# Side-chain recognition between an antibody Fv and a RimI-like acetylase

The target was a ribosomal protein S18 acetylase RimI-like enzyme from Amaricoccus, possibly one domain of it: MQNGNSAVVRPARREEAADLARLGDMAGHGLPSYFWRHTAEPGQNPMEIGIARAIRDDADFSWRNAAVAEVDGRVAAAVVSYAIGDEPEPLDELGPIMRTLQSLENRALGSHYVNVLAVYPEFRRRGLGRALLEEAERRAGPRRLSLIVEDTNTAARRLYDAFGFRVAAEVPMVKEDWKSDANAWILMERPVSRDFQTAPGGTTL

The starting antibody Fv had these heavy (HC) and light (LC) chains: VH: EVQLVESGGGLVKPGGSLKLSCAASGFTESILSMSWVRQSPEKRLEWVAEVDLLLDKAYYPDTLTGRFTISRDNAKNTLYLEMTSLRSEDTAMYYCASEDDSGIYWGQGTLVTVSA VL: DIVMTQSPSSLAVSVGEKVTMSCRSSQSLRYPLSKRRYLAWFQQKPGQSPKMLIYWAKTRASGVPDRFTGSGSGTDFTLTISSVQAEDLAVYYCKQSLKFPTFGGGTKLEIK

Computed backbone of the complex, before any changes:
């Protein structure tokens, strides 16, 4: 029988911060854990840095900005998304890797930015990525969606193309000693969908 | 209303031991972490121990490793700091602090004096 | 360890004057994967425990008067009191929490 394939999309819980950190690292292809290792103190596991940030922050990467897809009582996938404001973030305090990513993010002012979208391997190819993009679109309200993806992530780019994202900008990737086969970061954007704006959800007219 | 009440301070001779307690109450949100911070007679603040309640892990500065132990009684919502091999430089006001989603809260402190 | 340096060590002003005090860290307090600067300001009035005024460099804690303003980024941070009141007599500390917490040495504010 097909039991165990049904998914529930819901807000993340604080207690799911470890899943958010793991899925965030997966979405970033080890870039988060690269920075966690550089932040970790003696006796700290680098993953603990990611978990603590997911719990303690009330903006950006946080359980408060996350939704999960639950399958059979397990977290199968997550999306973390939030609005980018109208003012660019300064670049001069950032190292080379994050300076390039922030420069792309600064080109998406006023959008609803998808920071993390990831599915655990055993739950892939069940439409969970699309279901979570739909949740991010619902949360975006009147804002267009944006995201940044590596040029070599062909599976994610096919999903984003099918969802209506288009390439808005591209910059060469700076890696330092982080290991990646990618060559570029790609900013993608999707205009506001009329179909999702007419749904009776957050508006009482 | 969040309340943190420390106890167990006092006068002790060098080489002695003390166990401090912090009773926590009044939280409306889950507590993220609890910690001990001390203030010297010179008014310098120093973090001395923390327990992360989601990870159930304790952390200490290298300078205090092996002498201080933080622990918690989950049923009583009480934080402890066990101090051994005390030295005169451990003389300080010891504050309990906690963090939840709405802020960081401090108790009134308990004074530890290490003196011959 | 991240070293936190505050200046001045003390200052005295009259009620109604503007006060600025600075806090410098030995390394950037911006977490690379977020827009947060992990710097907090605390006020300790005579005979009291510290009270949080500002977190994430610029965000006022609940109940803190709007005459208190945090600013700065990277390694250089400022607490400003726009019009000092008599009740602002205190020592002000900065604290970083990017790594294991460390505190500045404090700035003592006296009222003439």
């Amino acid at each position: 029988m097909q039991n165990g394939n049904s998914a529930v999309v819901r807000p993340a819980r604080r207690e799911e911060a470890a899943d958010l950190a793991r899925l965030g690292d997966m979405a970033g292809h080890g870039l988060p854990s690269y920075f966690w290792r550089h932040t970790a103190e003696p006796g700290q596991n680098p993953m603990e840095i990611g978990i603590a940030r997911a719990i303690r922050d009330d903006a950006d990467f946080s359980w408060r900005n996350a939704a999960v897809a639950e399958v059979d009582g397990r977290v199968a996938a997550a999306v973390v998304s939030y609005a980018i404001g109208d003012e660019p973030e300064p670049l001069d305090e950032l190292g080379p890797i994050m300076r390039t990513l922030q420069s792309l993010e600064n080109r998406a002012l006023g959008s609803h930015y998808v920071n993390v979208l990831a599915v655990y391997p055993e739950f892939r190819r069940r439409g969970l990525g699309r279901a979570l993009l739909e949740e991010a679109e619902r949360r975006a309200g009147p804002r267009r969606l944006s995201l940044i993806v590596e040029d070599t992530n062909t599976a994610a780019r096919r999903l984003y193309d099918a969802f209506g994202f288009r390439v808005a900008a591209e910059v060469p990737m700076v890696k330092e000693d982080w290991k990646s086969d990618a060559n570029a970061w790609i900013l993608m954007e999707r205009p506001v969908s009329r179909d999702f704006q007419t749904a009776p959800g957050g508006t009482t007219l | 209303e969040v309340q943190l009440v420390e106890s167990g301070g006092g006068l002790v001779k060098p080489g002695g031991s003390l166990k401090l307690s912090c009773a926590a109450s009044g939280f409306t949100e889950s507590i993220l972490s609890m910690s001990w911070v001390r203030q010297s007679p010179e008014k310098r603040l120093e973090w001395v121990a923390e327990v992360d309640l989601l990870l159930d892990k304790a952390y200490y500065p290298d300078t205090l490793t092996g002498r201080f132990t933080i622990s918690r009684d989950n049923a009583k919502n009480t934080l402890y700091l066990e101090m051994t091999s005390l030295r005169s430089e451990d003389t300080a006001m010891y504050y309990c602090a906690s963090e939840d989603d709405s802020g960081i809260y401090w108790g009134q402190g308990t004074l530890v004096t290490v003196s011959a | 360890d991240i070293v936190m340096t505050q200046s001045p060590s003390s200052l005295a002003v009259s009620v109604g004057e503007k006060v600025t005090m600075s806090c410098r860290s030995s390394q950037s307090l911006r977490y690379p994967l977020s827009k947060r600067r992990y710097l907090a300001w605390f006020q300790q009035k005579p005979g009291q425990s510290p009270k949080m005024l500002i977190y994430w460099a610029k965000t006022r804690a609940s109940g803190v008067p709007d005459r208190f303003t945090g600013s700065g980024s990277g390694t250089d941070f400022t607490l400003t009191i726009s019009s000092v009141q008599a009740e602002d007599l205190a020592v002000y500390y900065c604290k970083q929490s990017l790594k294991f917490p460390t505190f500045g040495g404090g700035t003592k504010l006296e009222i003439k």

The site spanned helices and loops, combining a hydrophobic patch (Pro32, Phe35, Met98), several arginines (Arg14, Arg53, Arg56, Arg64) and scattered carboxylates, including Glu48, Asp57, Glu89 and Glu93. Antibody residues are marked HC or LC and numbered sequentially along each chain; unmarked residues belong to the target.

All structures and binding effects described here were predicted by computation, and none was measured. Each trial was compared with the working design, the best obtained up to that point.

## 1. LC Leu33→His

LC Leu33, in CDR-L1, rested against Pro32 and Phe35. With histidine, predicted affinity fell. The imidazole touched Phe35 and Met98 but left Pro32, and its polarity probably suited this hydrophobic patch poorly.

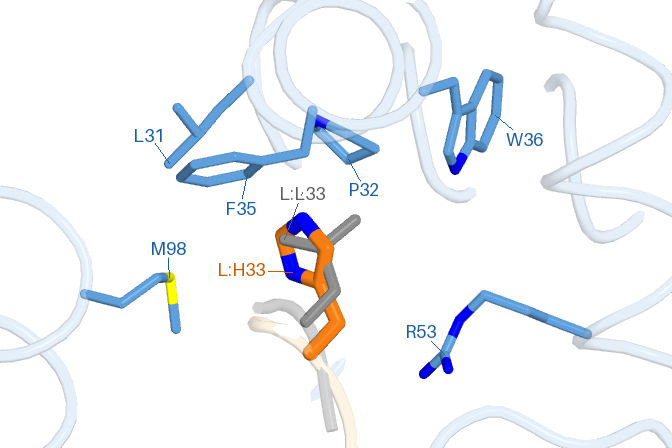
LC Leu33→His near the target's Pro32, Phe35 and Met98, with the old side chain gray, the new one orange and target residues blue. The close-ups each come from a single predicted structure, whose polar contacts are dashed; some don't hold up in repeat predictions, and the text doesn't count them.

## 2. LC Leu33→Ile

The same leucine on Pro32 and Phe35 was exchanged for its β-branched isomer. This was predicted to be deleterious. Both contacts survived, although LC Arg30 lost its salt bridge to Glu93. Shape may therefore have mattered as well as hydrophobicity.

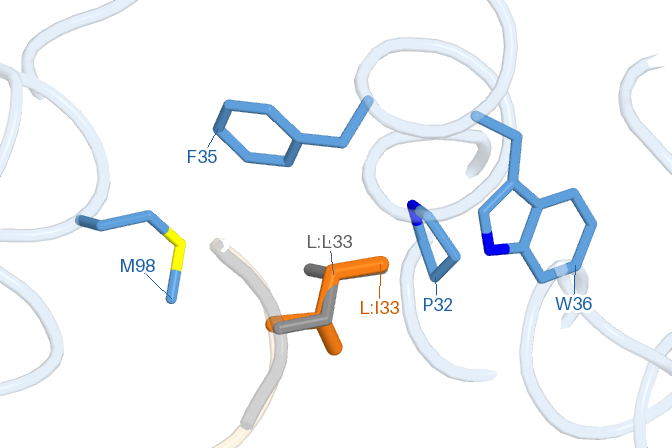
LC Leu33→Ile beside Pro32 and Phe35.

## 3. HC Asp52→Thr

HC Asp52, in CDR-H2, formed a salt bridge with Arg56. The threonine variant ranked higher and became the working design. Threonine only grazed Arg56, while LC Arg30 gained a hydrogen bond to the Pro90 backbone. The aspartate may not have repaid the cost of shedding its water, especially with HC Glu50 also pairing with Arg56.

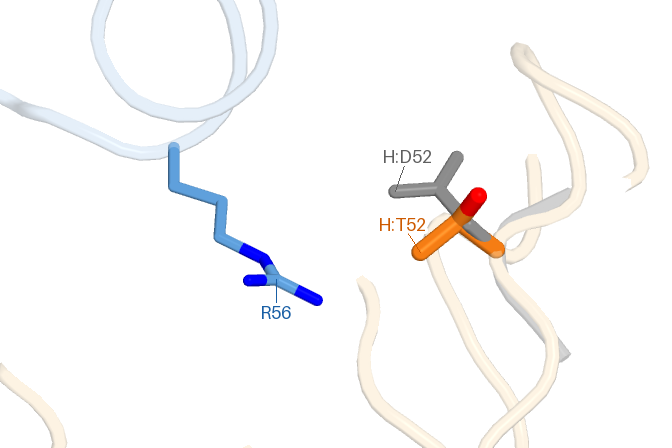
HC Asp52→Thr beside Arg56.

## 4. HC Ser30→Asn

HC Ser30, in CDR-H1, had no persistent target contact. Asparagine was expected to hurt binding. It reached Arg14, an added contact that did not explain the decline.

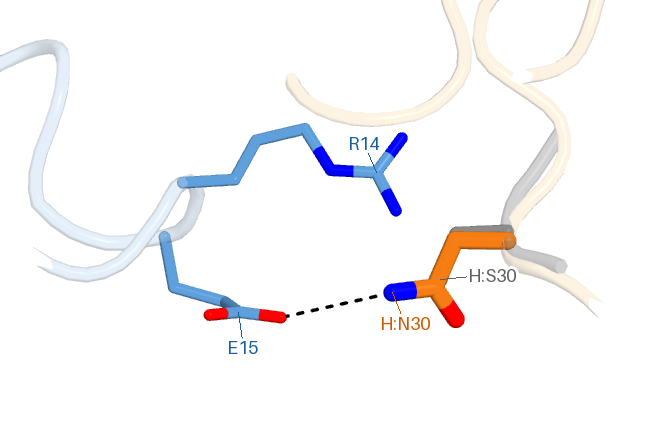
HC Ser30→Asn near Arg14 and Glu15.

## 5. LC Arg30→Ser

LC Arg30 paired with Glu89, hydrogen-bonded to Gln102 and the Pro90 backbone, and lay against Glu93 and Leu94. Predicted affinity fell sharply with serine. The complex could no longer be modelled with confidence, suggesting that arginine's reach and charge had anchored CDR-L1 on this acidic loop.

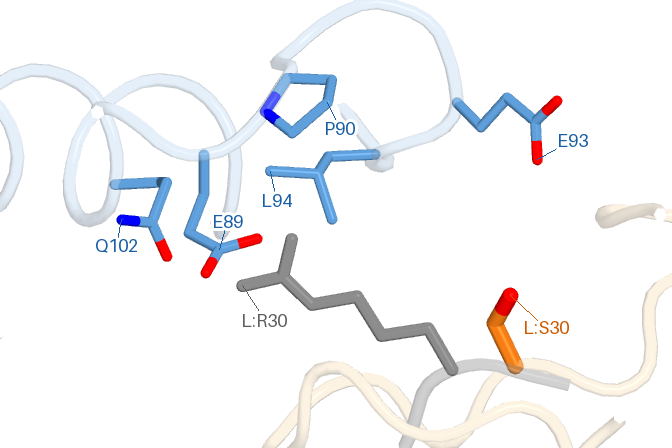
LC Arg30→Ser near Glu89, Pro90, Glu93, Leu94 and Gln102.

## 6. HC Asp101→Gly

HC Asp101, in CDR-H3, formed salt bridges with Arg14 and Arg64. The glycine variant ranked lower. Only a marginal contact with Asp57 remained, and LC Arg30 and LC Arg37 both lost Glu89. Leaving two target arginines without their counter-charge was the likely cost.

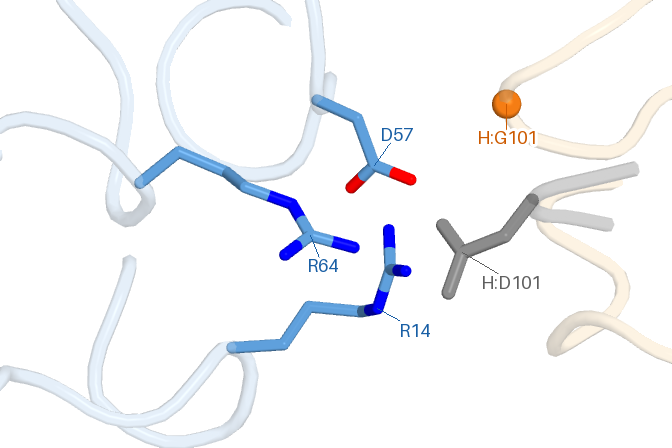
HC Asp101→Gly near Arg14, Asp57 and Arg64.

## 7. HC Leu32→Tyr

HC Leu32 lay against Arg14 and Ile55. Tyrosine was predicted to be deleterious. It kept both contacts, reached Arg56 and hydrogen-bonded to the Asp57 backbone, but LC Arg30 lost its bridge to Glu89. The larger ring may have shifted the fit of the whole Fv.

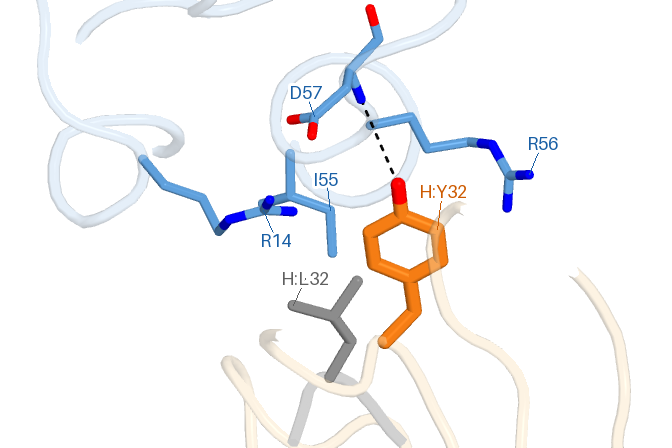
HC Leu32→Tyr among Arg14, Ile55, Arg56 and Asp57.

## 8. HC Asp101→Ser / LC Lys35→Gln / LC Arg36→Lys

HC Asp101 bridged Arg14 and Arg64. LC Lys35 paired with Glu105, touched Glu89 and made a backbone hydrogen bond with Asp60, while LC Arg36 skimmed Asp57 through Ala59. The combination ranked far lower.

The serine hydrogen-bonded to Asp57 and the glutamine to Gln102, but the new lysine found no lasting partner. Trading salt bridges for neutral hydrogen bonds probably contributed, though the individual effects could not be separated.

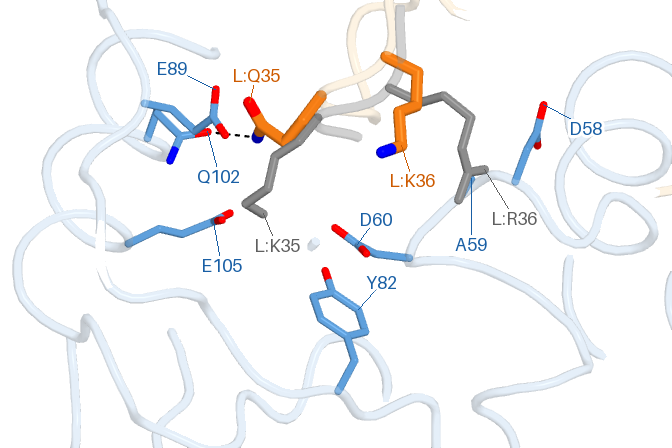
LC Lys35→Gln / LC Arg36→Lys near Asp58, Asp60, Glu89, Gln102 and Glu105.

## 9. HC Ser33→Phe / HC Tyr59→Asp / LC Lys35→Arg

HC Ser33 hydrogen-bonded to Arg56, HC Tyr59 engaged Gln44 and Glu48, and LC Lys35 contacted Asp60, Glu89 and Glu105. The set was predicted to be roughly neutral and was not kept.

The phenylalanine covered Ile55 and Arg56, the aspartate lost the hydrogen bond to Glu48, and the arginine paired with Asp60 in place of Glu105. Gains and losses may have cancelled.

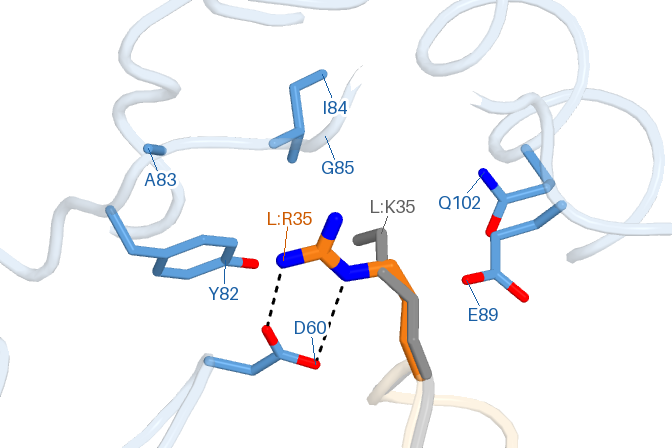
LC Lys35→Arg near Asp60, Tyr82 and Glu89.

## 10. HC Lys57→His

HC Lys57 formed a salt bridge with Glu48 and a hydrogen bond to the Gly43 backbone. Histidine lowered predicted affinity. It touched only Asn45; being shorter and mostly uncharged, it was probably unable to replace the ion pair.

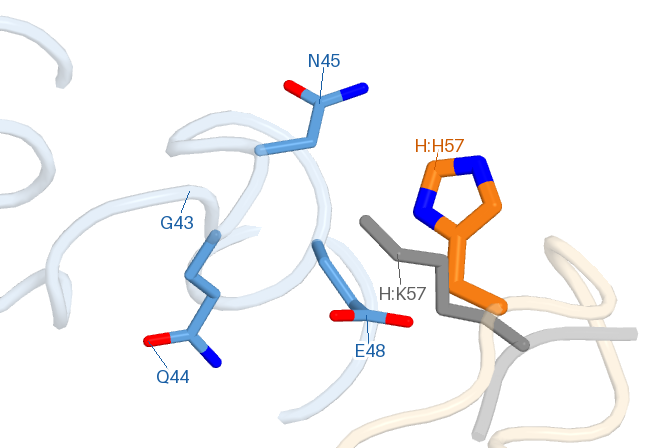
HC Lys57→His near Gly43, Asn45 and Glu48.

## 11. LC Pro32→Met

LC Pro32 sat against Phe35. Methionine was expected to hurt binding severely. It still touched Phe35, but LC Arg30 lost Glu89 and Pro90, and LC Phe100 lost its backbone hydrogen bond with Glu41. Proline's rigidity may have held CDR-L1 in a shape on which other contacts depended.

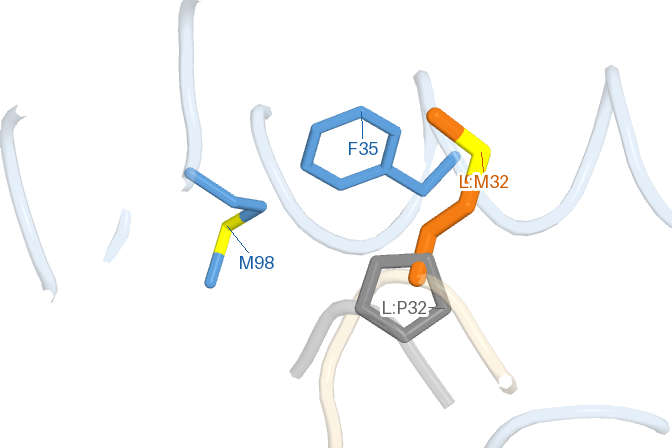
LC Pro32→Met beside Phe35 and Met98.

## 12. LC Tyr38→Asp

LC Tyr38 leaned on Arg53 and hydrogen-bonded to Asp57. Predicted affinity rose with aspartate, and the substitution joined HC Thr52 in the working design. The carboxylate formed a salt bridge with Arg53, which apparently outweighed the loss of both LC arginine bridges to Glu89.

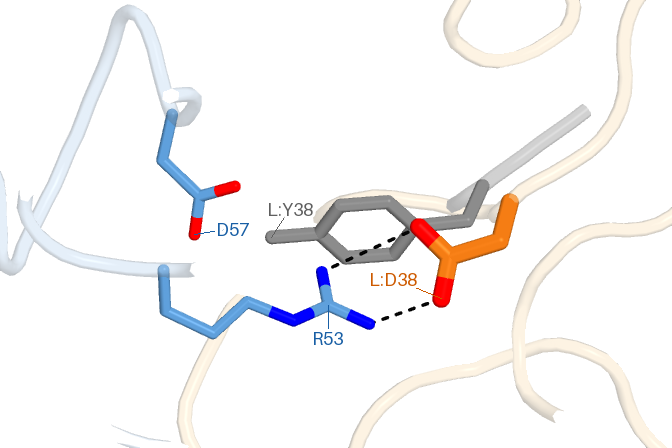
LC Tyr38→Asp near Arg53 and Asp57.

## 13. LC Asp38→Gln

The aspartate now paired with Arg53 was replaced by a neutral amide. This variant ranked far lower. Glutamine scarcely reached Arg53, and HC Lys57 lost its bridge to Glu48. Taken with the tyrosine comparison, this suggested that negative charge was what this position rewarded.

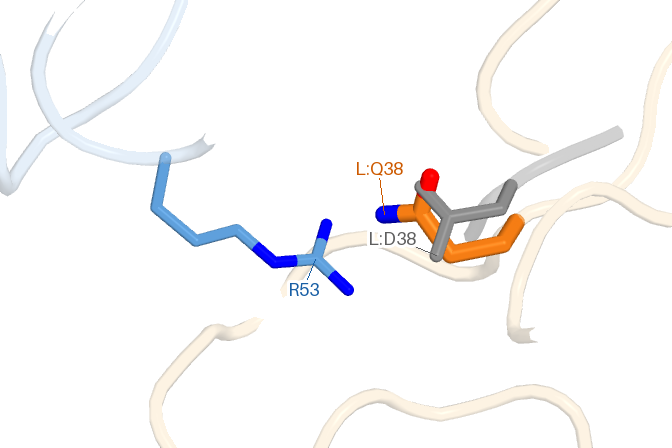
LC Asp38→Gln beside Arg53.

## 14. HC Ser30→Asn / HC Thr52→His / LC Leu33→Phe

HC Ser30 lacked a stable partner, HC Thr52 grazed Arg56, and LC Leu33 touched Pro32, Phe35 and Met98. The combination was predicted to be beneficial, and all three substitutions entered the working design.

The asparagine brushed Arg14, and the histidine lightly touched Ala52 and Ile55. The phenylalanine kept all three hydrophobic contacts, and LC Arg30 regained its bridge to Glu93. An aromatic ring plausibly suited the patch, but no substitution could be credited individually; the asparagine alone had ranked lower in trial 4.

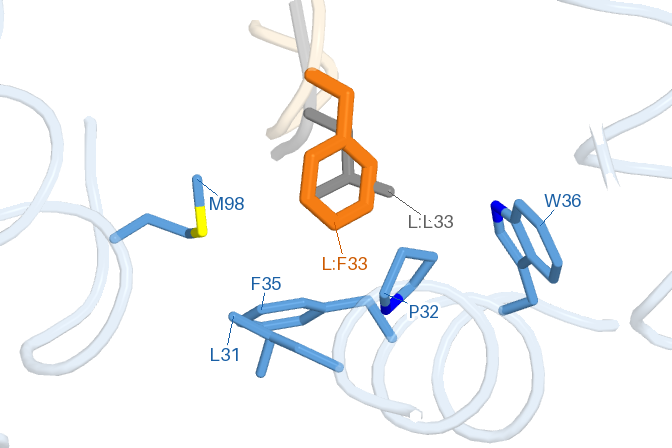
LC Leu33→Phe against Pro32, Phe35 and Met98.

## 15. LC Tyr31→Asp

LC Tyr31 hydrogen-bonded to Trp36 and lay along Arg53. Aspartate brought a large fall in predicted affinity. It formed a salt bridge with Arg53 but gave up Trp36, and HC Asp101 lost Arg64 and sat close to the like-charged Asp57. With LC Asp38 already serving Arg53, a second carboxylate probably offered less than the ring had.

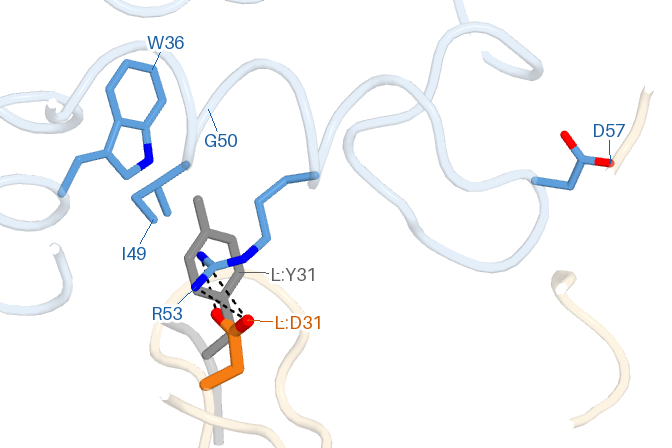
LC Tyr31→Asp near Trp36 and Arg53.

## 16. LC Leu98→Tyr

LC Leu98, in CDR-L3, had only a glancing contact with Arg53. Tyrosine left predicted affinity about the same and was not adopted. It just reached Thr39, so neither side chain seemed to contribute much.

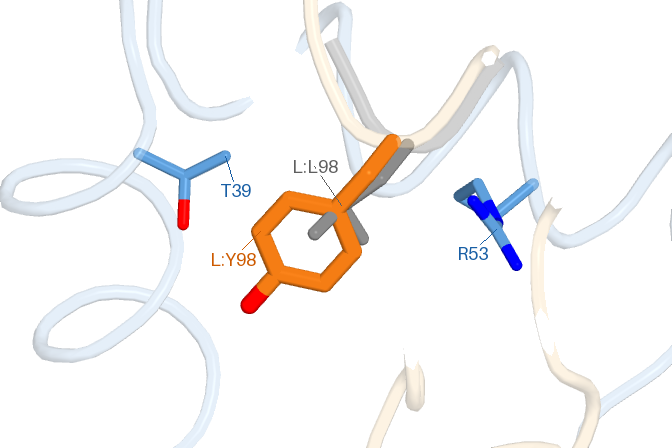
LC Leu98→Tyr near Thr39 and Arg53.

## 17. HC Lys57→Arg / HC Tyr59→Leu / LC Arg37→Lys

HC Lys57 paired with Glu48, HC Tyr59 hydrogen-bonded to Glu48 and touched Gln44, and LC Arg37 bridged Glu89 and Glu93. Together the substitutions were expected to hurt binding.

The new arginine kept the Glu48 bridge, but the leucine lost the hydrogen bond and the lysine hardly reached either of its glutamates. Those losses were plausible causes, although neither was tested alone.

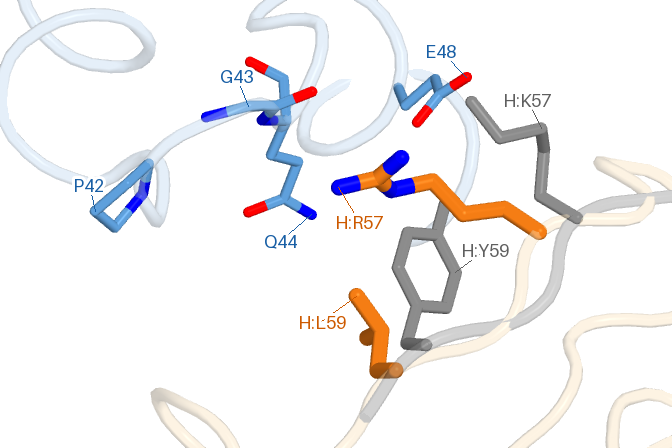
HC Lys57→Arg / HC Tyr59→Leu near Gly43, Gln44 and Glu48.

## The final design

The best design came from trial 14 and ranked far higher than the start, with a confidently predicted interface. Its net changes were HC Ser30→Asn / HC Asp52→His / LC Leu33→Phe / LC Tyr38→Asp, and its LC Asp38 paired with both Arg53 and Arg56.

Its sequences were: VH: EVQLVESGGGLVKPGGSLKLSCAASGFTENILSMSWVRQSPEKRLEWVAEVHLLLDKAYYPDTLTGRFTISRDNAKNTLYLEMTSLRSEDTAMYYCASEDDSGIYWGQGTLVTVSA VL: DIVMTQSPSSLAVSVGEKVTMSCRSSQSLRYPFSKRRDLAWFQQKPGQSPKMLIYWAKTRASGVPDRFTGSGSGTDFTLTISSVQAEDLAVYYCKQSLKFPTFGGGTKLEIK

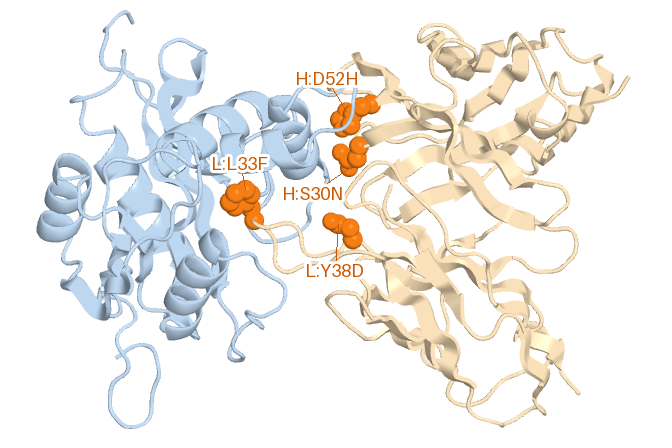
The final complex, with the target pale blue, the Fv pale orange and side chains that differ from the start as orange spheres.

## What the target wants from a binder

The predictions favored an interface carried largely by CDR-L1: arginine at LC 30 for the acidic loop around Glu93, tyrosine at LC 31 for Trp36 and Arg53, proline at LC 32, and aspartate at LC 38 for Arg53. The hydrophobic patch accepted leucine or, within a combination, phenylalanine at LC 33. Positive residues at LC 35 and LC 37 complemented nearby carboxylates, though neither was varied alone.

On the heavy chain, the predictions favored leucine over tyrosine at HC 32, a positive side chain at HC 57 for Glu48, and aspartate at HC 101 for Arg64. At HC 52, threonine was preferred to aspartate, and histidine was accepted within a combination.

They disfavored removing the anchoring charges, replacing the proline with a flexible chain, putting histidine or isoleucine at LC 33, and exchanging the LC 31 ring for a carboxylate. A salt bridge or an extra contact did not by itself raise predicted affinity; its value appeared to depend on what it displaced.